# Side-chain replacements in an antibody Fv against a Nonlabens glutaredoxin domain-containing protein

This site on a glutaredoxin domain-containing protein from Nonlabens mixes greasy and charged surfaces. A helix sets hydrophobic side chains among lysines and arginine, and a nearby strand offers backbone groups for hydrogen bonding. A binder must bury the nonpolar patches while leaving the polar groups with partners or water. All structures and outcomes here come from computational prediction, and none was measured at the bench.

Target: MKSLFVLLFLFTRALAFSQTETSTQQETQLIVYGIDDCHYCHDSRALLDKNKVEYTFYDVDTNVAKRKEMIEGLKAASIDLKNLNMPVIKKSGRYLINDGDFDQFLEKLIPFTKDHVSKS

Starting Fv: VH: QVQLQESGPGLVKPSETLSLTCTVSGYSLKKISLLGWIRQPPGKGLEWIGSIFDGVVPDYNPSLKTRVTISVDTSKNQFSLKLSSVTAADTAVYYCARERVIFGGSQLRFLNVFDIWGQGTMVTVSS VL: QSALTQPPSASGSPGQSVTISCTGTSSDVGLLEDVSWYQQHPGKAPKLMIYEVSKRPSGVPDRFSGSKSGNTASLTVSGLQAEDEADYYCSSSASSTMTVFGGGTKLTVL

The two are predicted to dock like this:
């Protein structure tokens, strides 16, 4: 009887996982961190629009909270912040970074938005 | 035009916490910033203590990391240093400084250079 | 402790040129791609003289110049003047997360 009580306690903890489903839904959102006056950001958004990909854009020069969110997230993902190029693309806790070759970045952009198993 | 000014006690007892504040004028700390603390023992060279990026990402000298906290108060336009468990070896002039970060065009660049320094404040650790 | 080595002293007469070296002594400082130089007069805060190896901030005279070859960076002060008598520190990043200062060079104007 005491073991059944412990299992029921674990089941009540499992019901709290409904909050986890909300977090998972947020992880599927495509986020574009950029700057309104950045031509790379304009070109990236144009490509996303052409491919009918939904995304949320944040201007990290004017939006202090989203700039700090981006920086904290990149640090937590062990991404080097030196010479960081805009835009920064986030999906499912993963990032696509422009490492200085913007043509290669654009080639990777649409595959990145579609790859739910890009564990790499 | 941008100016930094250190303030805090000049005398700290061993085992206590050294606490310093740097007041920034001519630049808002709500904007992107990289702010650091450097110290210099009497007659010796410069030692980087740590820096804080945009008020949210600190980075500390590994030799001091367990004793150091750097934080930013954007409402007061100040940033601070706390160094715990001090000894005589922590006696030094303490400088606050701005480390140069440029957000130009599409790129965020760290120049790894302290371009603006405070005047420095002497802290003596003595019984 | 310091991964950057400087000579402890250097000297020259007014009007001459003096070069101060800064040598990386560990793999942590690598190729010295971001070396900066600071001038410090007694009782004063350091002042930035050179950044990114060879660039001068606004207000620094062009008689101050920087260069590198291999893992050694150099600060050259030409047209030496009495006010150039000071301590000079090089600095570089180490392991992408740490700033390192050289031990300093006392420049004497004879």
């Amino acid at each position: 009887m005491k073991s059944l009580f412990v299992l029921l306690f674990l089941f009540t903890r499992a019901l709290a996982f409904s909050q986890t489903e909300t977090s998972t839904q947020q992880e599927t959102q495509l986020i574009v961190y950029g700057i309104d006056d950045c031509h790379y950001c304009h070109d990236s958004r144009a490509l996303l629009d052409k491919n009918k990909v939904e995304y949320t854009f944040y201007d990290v020069d004017t939006n202090v909270a989203k700039r700090k969110e981006m920086i904290e997230g990149l640090k937590a993902a062990s991404i080097d912040l030196k010479n960081l190029n805009m835009p920064v693309i986030k999906k499912s806790g993963r990032y696509l970074i422009n490492d200085g070759d913007f043509d290669q970045f654009l080639e990777k952009l649409i595959p990145f938005t579609k790859d739910h198993v890009s564990k790499s | 035009q941008v100016q930094l000014q250190e303030s805090g006690p000049g005398l700290v007892k061993p085992s206590e916490t050294l606490s310093l504040t740097c007041t920034v004028s001519g630049y808002s700390l709500k904007k992107i910033s990289l702010l650091g603390w450097i110290r210099q023992p009497p007659g010796k060279g410069l030692e980087w203590i740590g820096s804080i990026f945009d008020g949210v990402v600190p980075d500390y000298n590994p030799s001091l990391k367990t004793r150091v906290t750097i934080s930013v108060d954007t409402s007061k336009n100040q940033f601070s240093l706390k160094l715990s468990s001090v000894t005589a070896a922590d006696t030094a002039v303490y400088y606050c400084a701005r480390e140069r970060v440029i957000f130009g065009g599409s790129q965020l660049r760290f120049l790894n250079v302290f371009d603006i320094w405070g005047q420095g404040t002497m802290v003596t650790v003595s019984s | 402790q310091s991964a950057l080595t400087q000579p402890p002293s250097a000297s020259g007469s007014p009007g001459q040129s003096v070069t101060i070296s800064c040598t990386g002594t560990s793999s942590d400082v690598g190729l010295l791609e971001d070396v900066s130089w600071y001038q410090q007069h007694p009782g004063k805060a350091p002042k930035l003289m050179i950044y990114e190896v060879s660039k001068r901030p606004s207000g620094v005279p062009d008689r101050f110049s920087g260069s590198k070859s291999g893992n050694t960076a150099s600060l050259t002060v030409s047209g030496l003047q009495a006010e150039d008598e000071a301590d000079y520190y090089c600095s570089s990043s180490a392991s992408s997360t740490m700033t390192v200062f050289g031990g300093g060079t006392k420049l004497t104007v004879l």

Numbering is sequential along each chain. Antibody residues are labelled heavy or light, and all others belong to the target. Each mutant is built on and compared with the running best, initially the starting Fv.

## 1. Heavy L108K

Heavy L108, in CDR-H3, rests against L84 and forms backbone hydrogen bonds with N83 and L84. With lysine here, the mutant ranks far lower and is discarded. The model finds no reliable binding mode, plausibly because a charge is costly to bury beside L84.

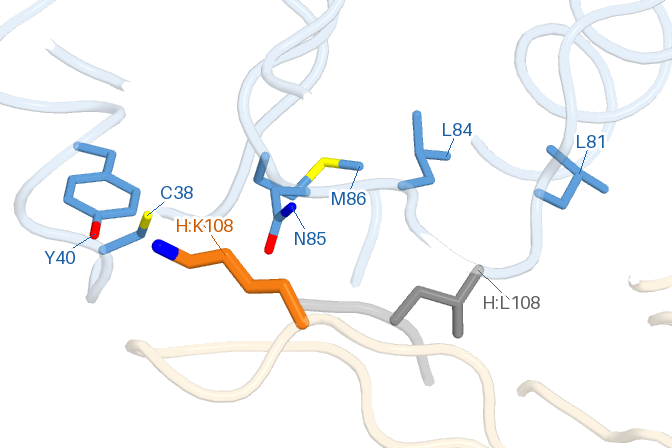
Heavy L108K near target L81, L84 and M86, with the old side chain gray, the new one orange and target residues blue. The close-ups each come from a single predicted structure, whose polar contacts are dashed; the discussion ignores those that don't recur across predictions.

## 2. Heavy F53L + heavy F110G

Heavy F53 (CDR-H2) touches I71 and L81, and heavy F110 (CDR-H3) touches L81 and K82. Predicted affinity is essentially unchanged, so the running best stands. Heavy L53 keeps both contacts, while heavy G110 trades packing for a backbone hydrogen bond with K82. Heavy F103 loses M86, and heavy L108 loses its bond to N83. Gains and losses may cancel.

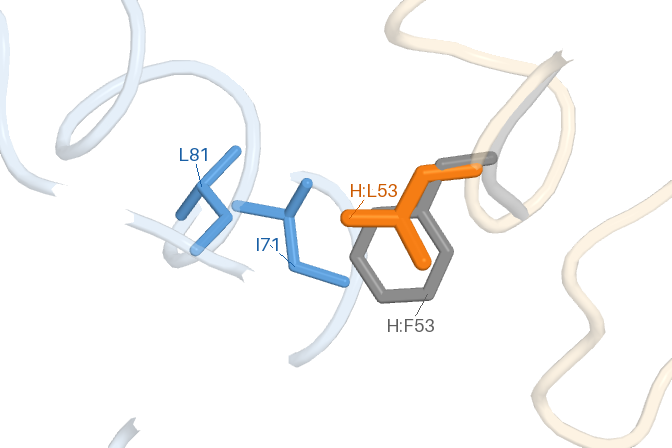
Heavy F53L beside target I71 and L81.

## 3. Heavy V57L + heavy F103Y

Heavy V57 lies against helix residues I71 and K75, while heavy F103 covers I35, V60 and M86. The pair scores below the running best and is dropped. Its placement on the target is uncertain, so neither the longer aliphatic chain nor the added hydroxyl can be singled out.

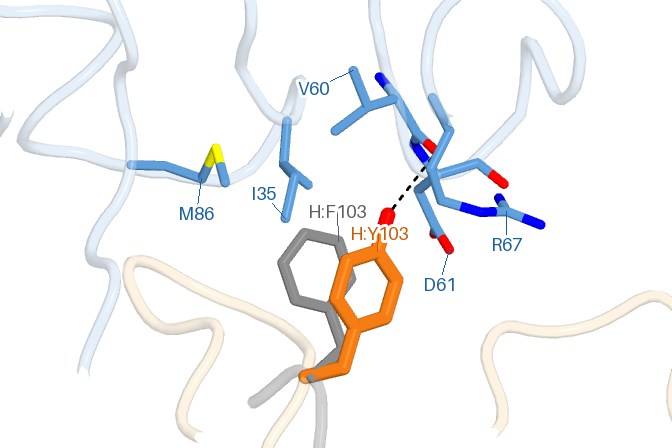
Heavy F103Y with target I35, V60, D61, R67 and M86.

## 4. Heavy G55Q

Heavy G55, in CDR-H2, only grazes K68. Glutamine is predicted to impair binding and is not kept. No dependable structure emerges, but the loop may need a backbone conformation that glycine adopts more easily.

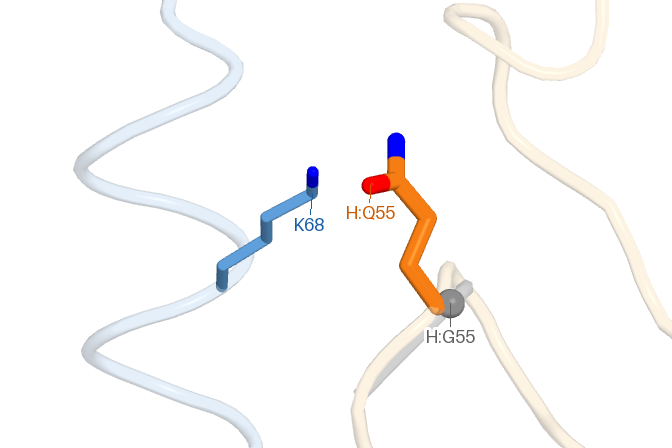
Heavy G55Q next to target K68.

## 5. Heavy F103L + light S95N

Heavy F103 contacts I35, V60 and M86, whereas light S95 (CDR-L3) has no persistent partner. This mutant ranks higher and becomes the running best. Heavy L103 holds I35 and V60 and exchanges M86 for D61, and light N95 also lacks a stable contact. A better fit for leucine is the likelier explanation, although the two replacements are not separated.

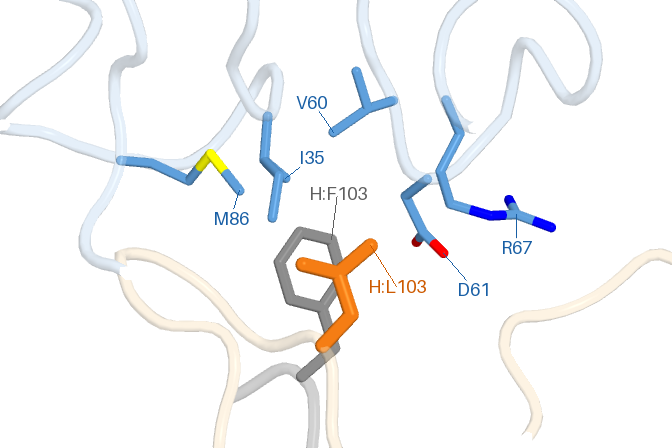
Heavy F103L among target I35, V60, D61, R67 and M86.

## 6. Heavy L108Y

Heavy L108 pairs with the strand backbone and leans on L84. The tyrosine mutant is inferior by the score and is set aside. The ring meets M86 instead, the backbone bonds disappear, and heavy L103 loses V60. Its bulk may push the loop off the strand.

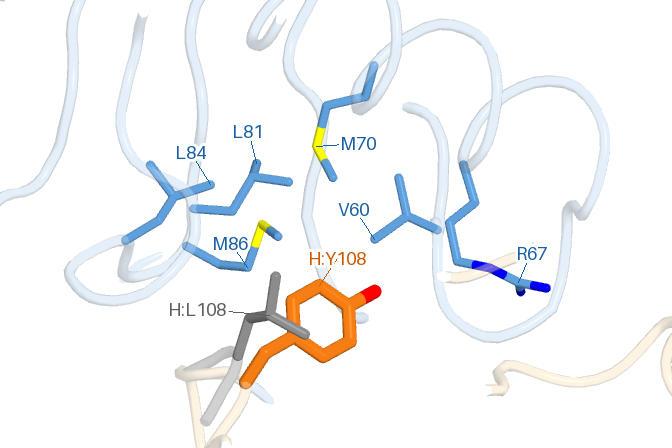
Heavy L108Y with target L81, L84, M86 and their neighbors.

## 7. Heavy D54K + heavy F110P

Heavy D54 forms a salt bridge with R67, hydrogen bonds to K68 through backbone and touches I71. Heavy F110 lies against K82. Predicted affinity is much lower, and both replacements are rejected. The complex cannot be modelled with confidence. Lysine would face like charges, and proline constrains the loop and removes a backbone NH, so either could be responsible.

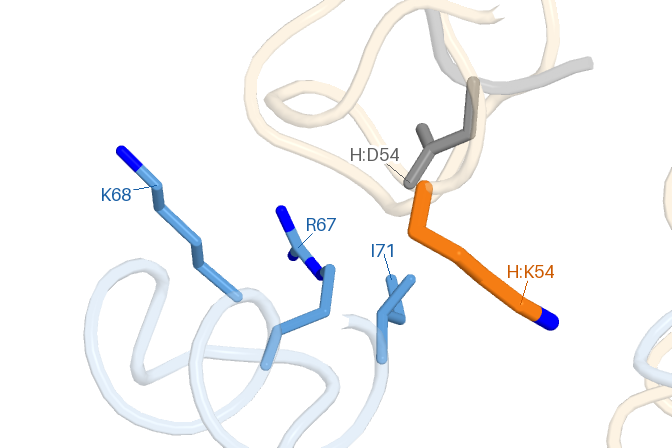
Heavy D54K facing target R67, K68 and I71.

## 8. Heavy G104F

Heavy G104 makes only glancing contact with I35. Phenylalanine scores below the running best and is not retained. The ring finds no lasting partner, and neighboring heavy L103 loses V60, suggesting a disturbed loop with no compensating burial.

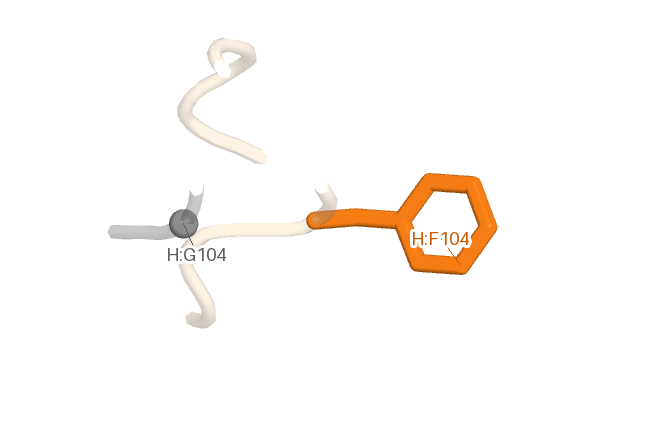
Heavy G104F, with the old binder overlaid on the new pose and no target residue near enough to draw.

## 9. Heavy L108F

Heavy L108 supplies both packing on L84 and backbone bonds to the strand. This mutant ranks lower, leaving leucine in place. Phenylalanine reaches M70, L84 and M86, and heavy Q107 gains N85, but the backbone bonds at heavy 108 are lost. Wider hydrophobic contact apparently does not repay that loss.

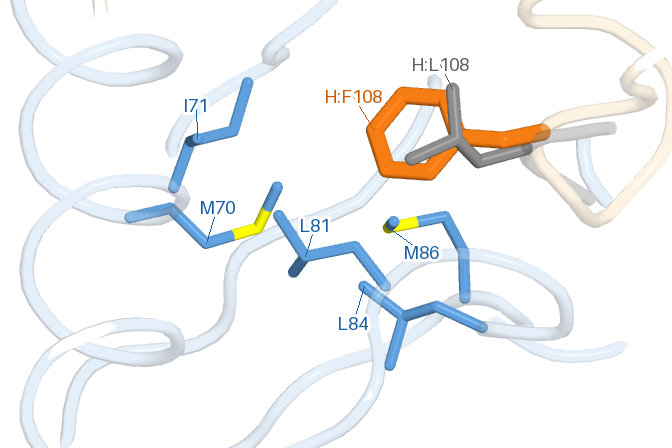
Heavy L108F among target M70, I71, L81, L84 and M86.

## 10. Heavy F53L

Heavy F53 spans I71 and L81. Replaced on its own, in the background from mutant 5, it gives a higher predicted affinity and a new running best. Leucine touches only I71, while heavy Q107 picks up N85. The smaller side chain may let the loops settle better, a benefit that the glycine or the different background could have masked in mutant 2.

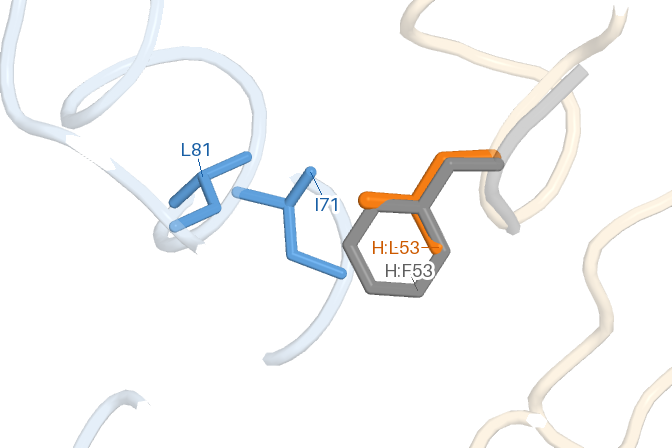
Heavy F53L with target I71 and L81.

## 11. Heavy K31R + heavy L103F

Heavy K31 (CDR-H1) brushes R67, and heavy L103 now contacts I35, V60, D61 and R67. The combination scores far below the running best and is abandoned. Heavy R31 remains peripheral, heavy F103 misses R67, and heavy Q107 loses N85. These modest shifts do not explain so large a drop. The result agrees with a preference for leucine at heavy 103, but arginine may contribute.

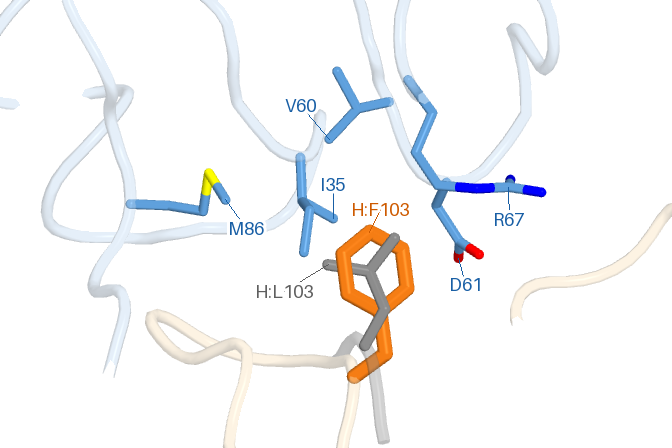
Heavy L103F near target I35, V60, D61, R67 and M86.

## 12. Heavy I32F

Heavy I32 sits against R67. The replacement is predicted to impair binding, so isoleucine stays. Phenylalanine still touches R67, but heavy K30 loses its hydrogen bond to that residue, heavy D54 its packing there, and heavy V56 its contact with I71. The ring probably crowds its neighbors away from the helix.

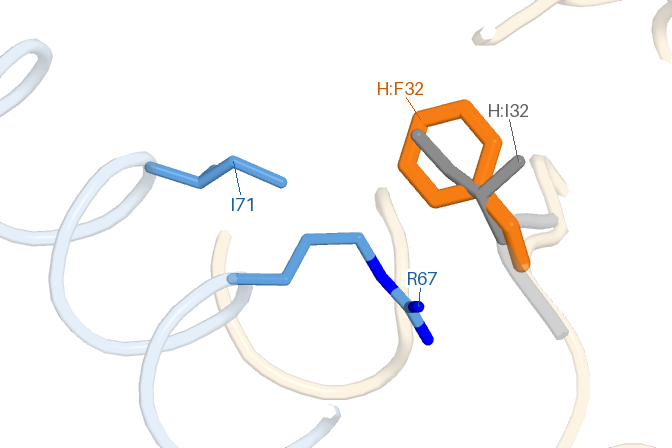
Heavy I32F beside target R67 and I71.

## 13. Heavy L108I

In the running best, heavy L108 packs against L84 and shares a backbone hydrogen bond with it. The isomer ranks lower and is not carried forward. Isoleucine preserves the bond but packs against M86 instead. Heavy F110 gains a backbone bond with K82, while heavy L103 loses I35 and V60. Branching nearer the backbone seems to shift the loop, so shape likely matters as well as size.

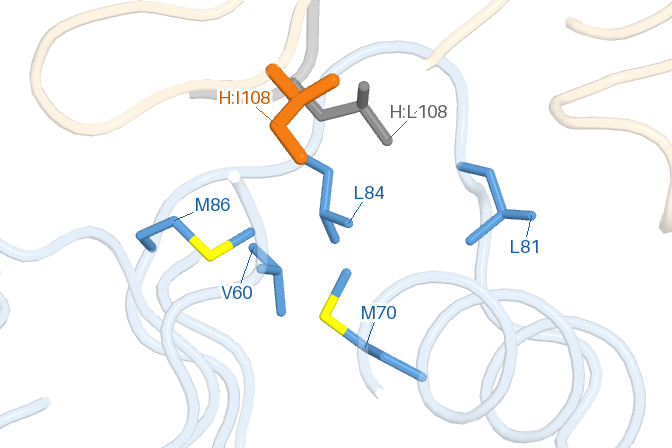
Heavy L108I with target V60, M70, L81, L84 and M86.

## 14. Heavy F110I

Heavy F110 rests on L81 and K82. The isoleucine mutant is far superior by the score and becomes the running best. It keeps both contacts and adds hydrogen bonds with K82, including one between backbones. Heavy V57 gains E72, and heavy V56 loses I71. Isoleucine favors extended conformations and may allow the backbone bond seen with glycine without sacrificing packing.

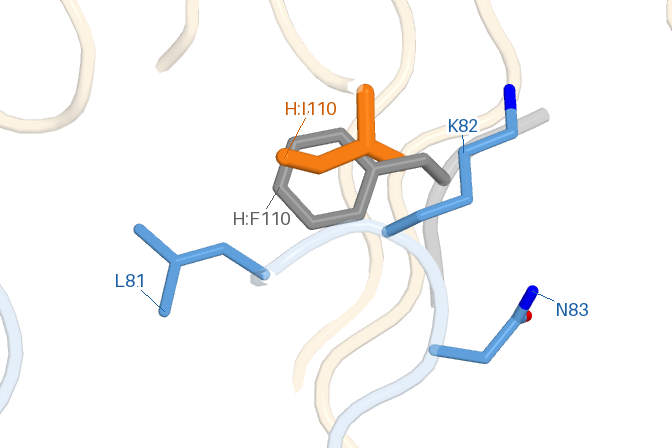
Heavy F110I against target L81, K82 and N83.

## The final design and what the target favors

Mutant 14 is the best overall. It carries heavy F53L + heavy F103L + heavy F110I + light S95N, ranks far above the start and has a confidently predicted interface.

Final Fv: VH: QVQLQESGPGLVKPSETLSLTCTVSGYSLKKISLLGWIRQPPGKGLEWIGSILDGVVPDYNPSLKTRVTISVDTSKNQFSLKLSSVTAADTAVYYCARERVILGGSQLRILNVFDIWGQGTMVTVSS VL: QSALTQPPSASGSPGQSVTISCTGTSSDVGLLEDVSWYQQHPGKAPKLMIYEVSKRPSGVPDRFSGSKSGNTASLTVSGLQAEDEADYYCSSSANSTMTVFGGGTKLTVL

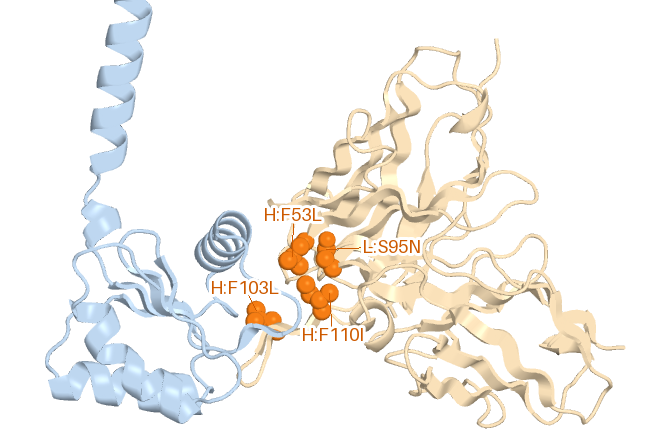
The final complex, with the target pale blue, the binder pale orange and side chains that differ from the start as orange spheres.

The predictions favor a CDR-H3 that follows the target's backbone, with heavy S106, L108 and I110 hydrogen bonded to M86, L84 and K82, respectively. Leucine is preferred at heavy 108 and isoleucine at heavy 110. Leucine also suits heavy 53, against I71, and probably heavy 103, against I35 and V60. Compact heavy I32, V56 and V57 cover the helix.

Acidic residues meet the target's positive charges in the final model: heavy D54 with R67 and K68, heavy D59 with K75, and light D34 with K82. Only the first was varied, and never alone.

The predictions argue against aromatic rings at heavy 32, 104 and 108, lysine or isoleucine at heavy 108, and glutamine in place of heavy G55. Overall, they favor medium-sized aliphatic side chains that pack while leaving the backbone free to pair with the target.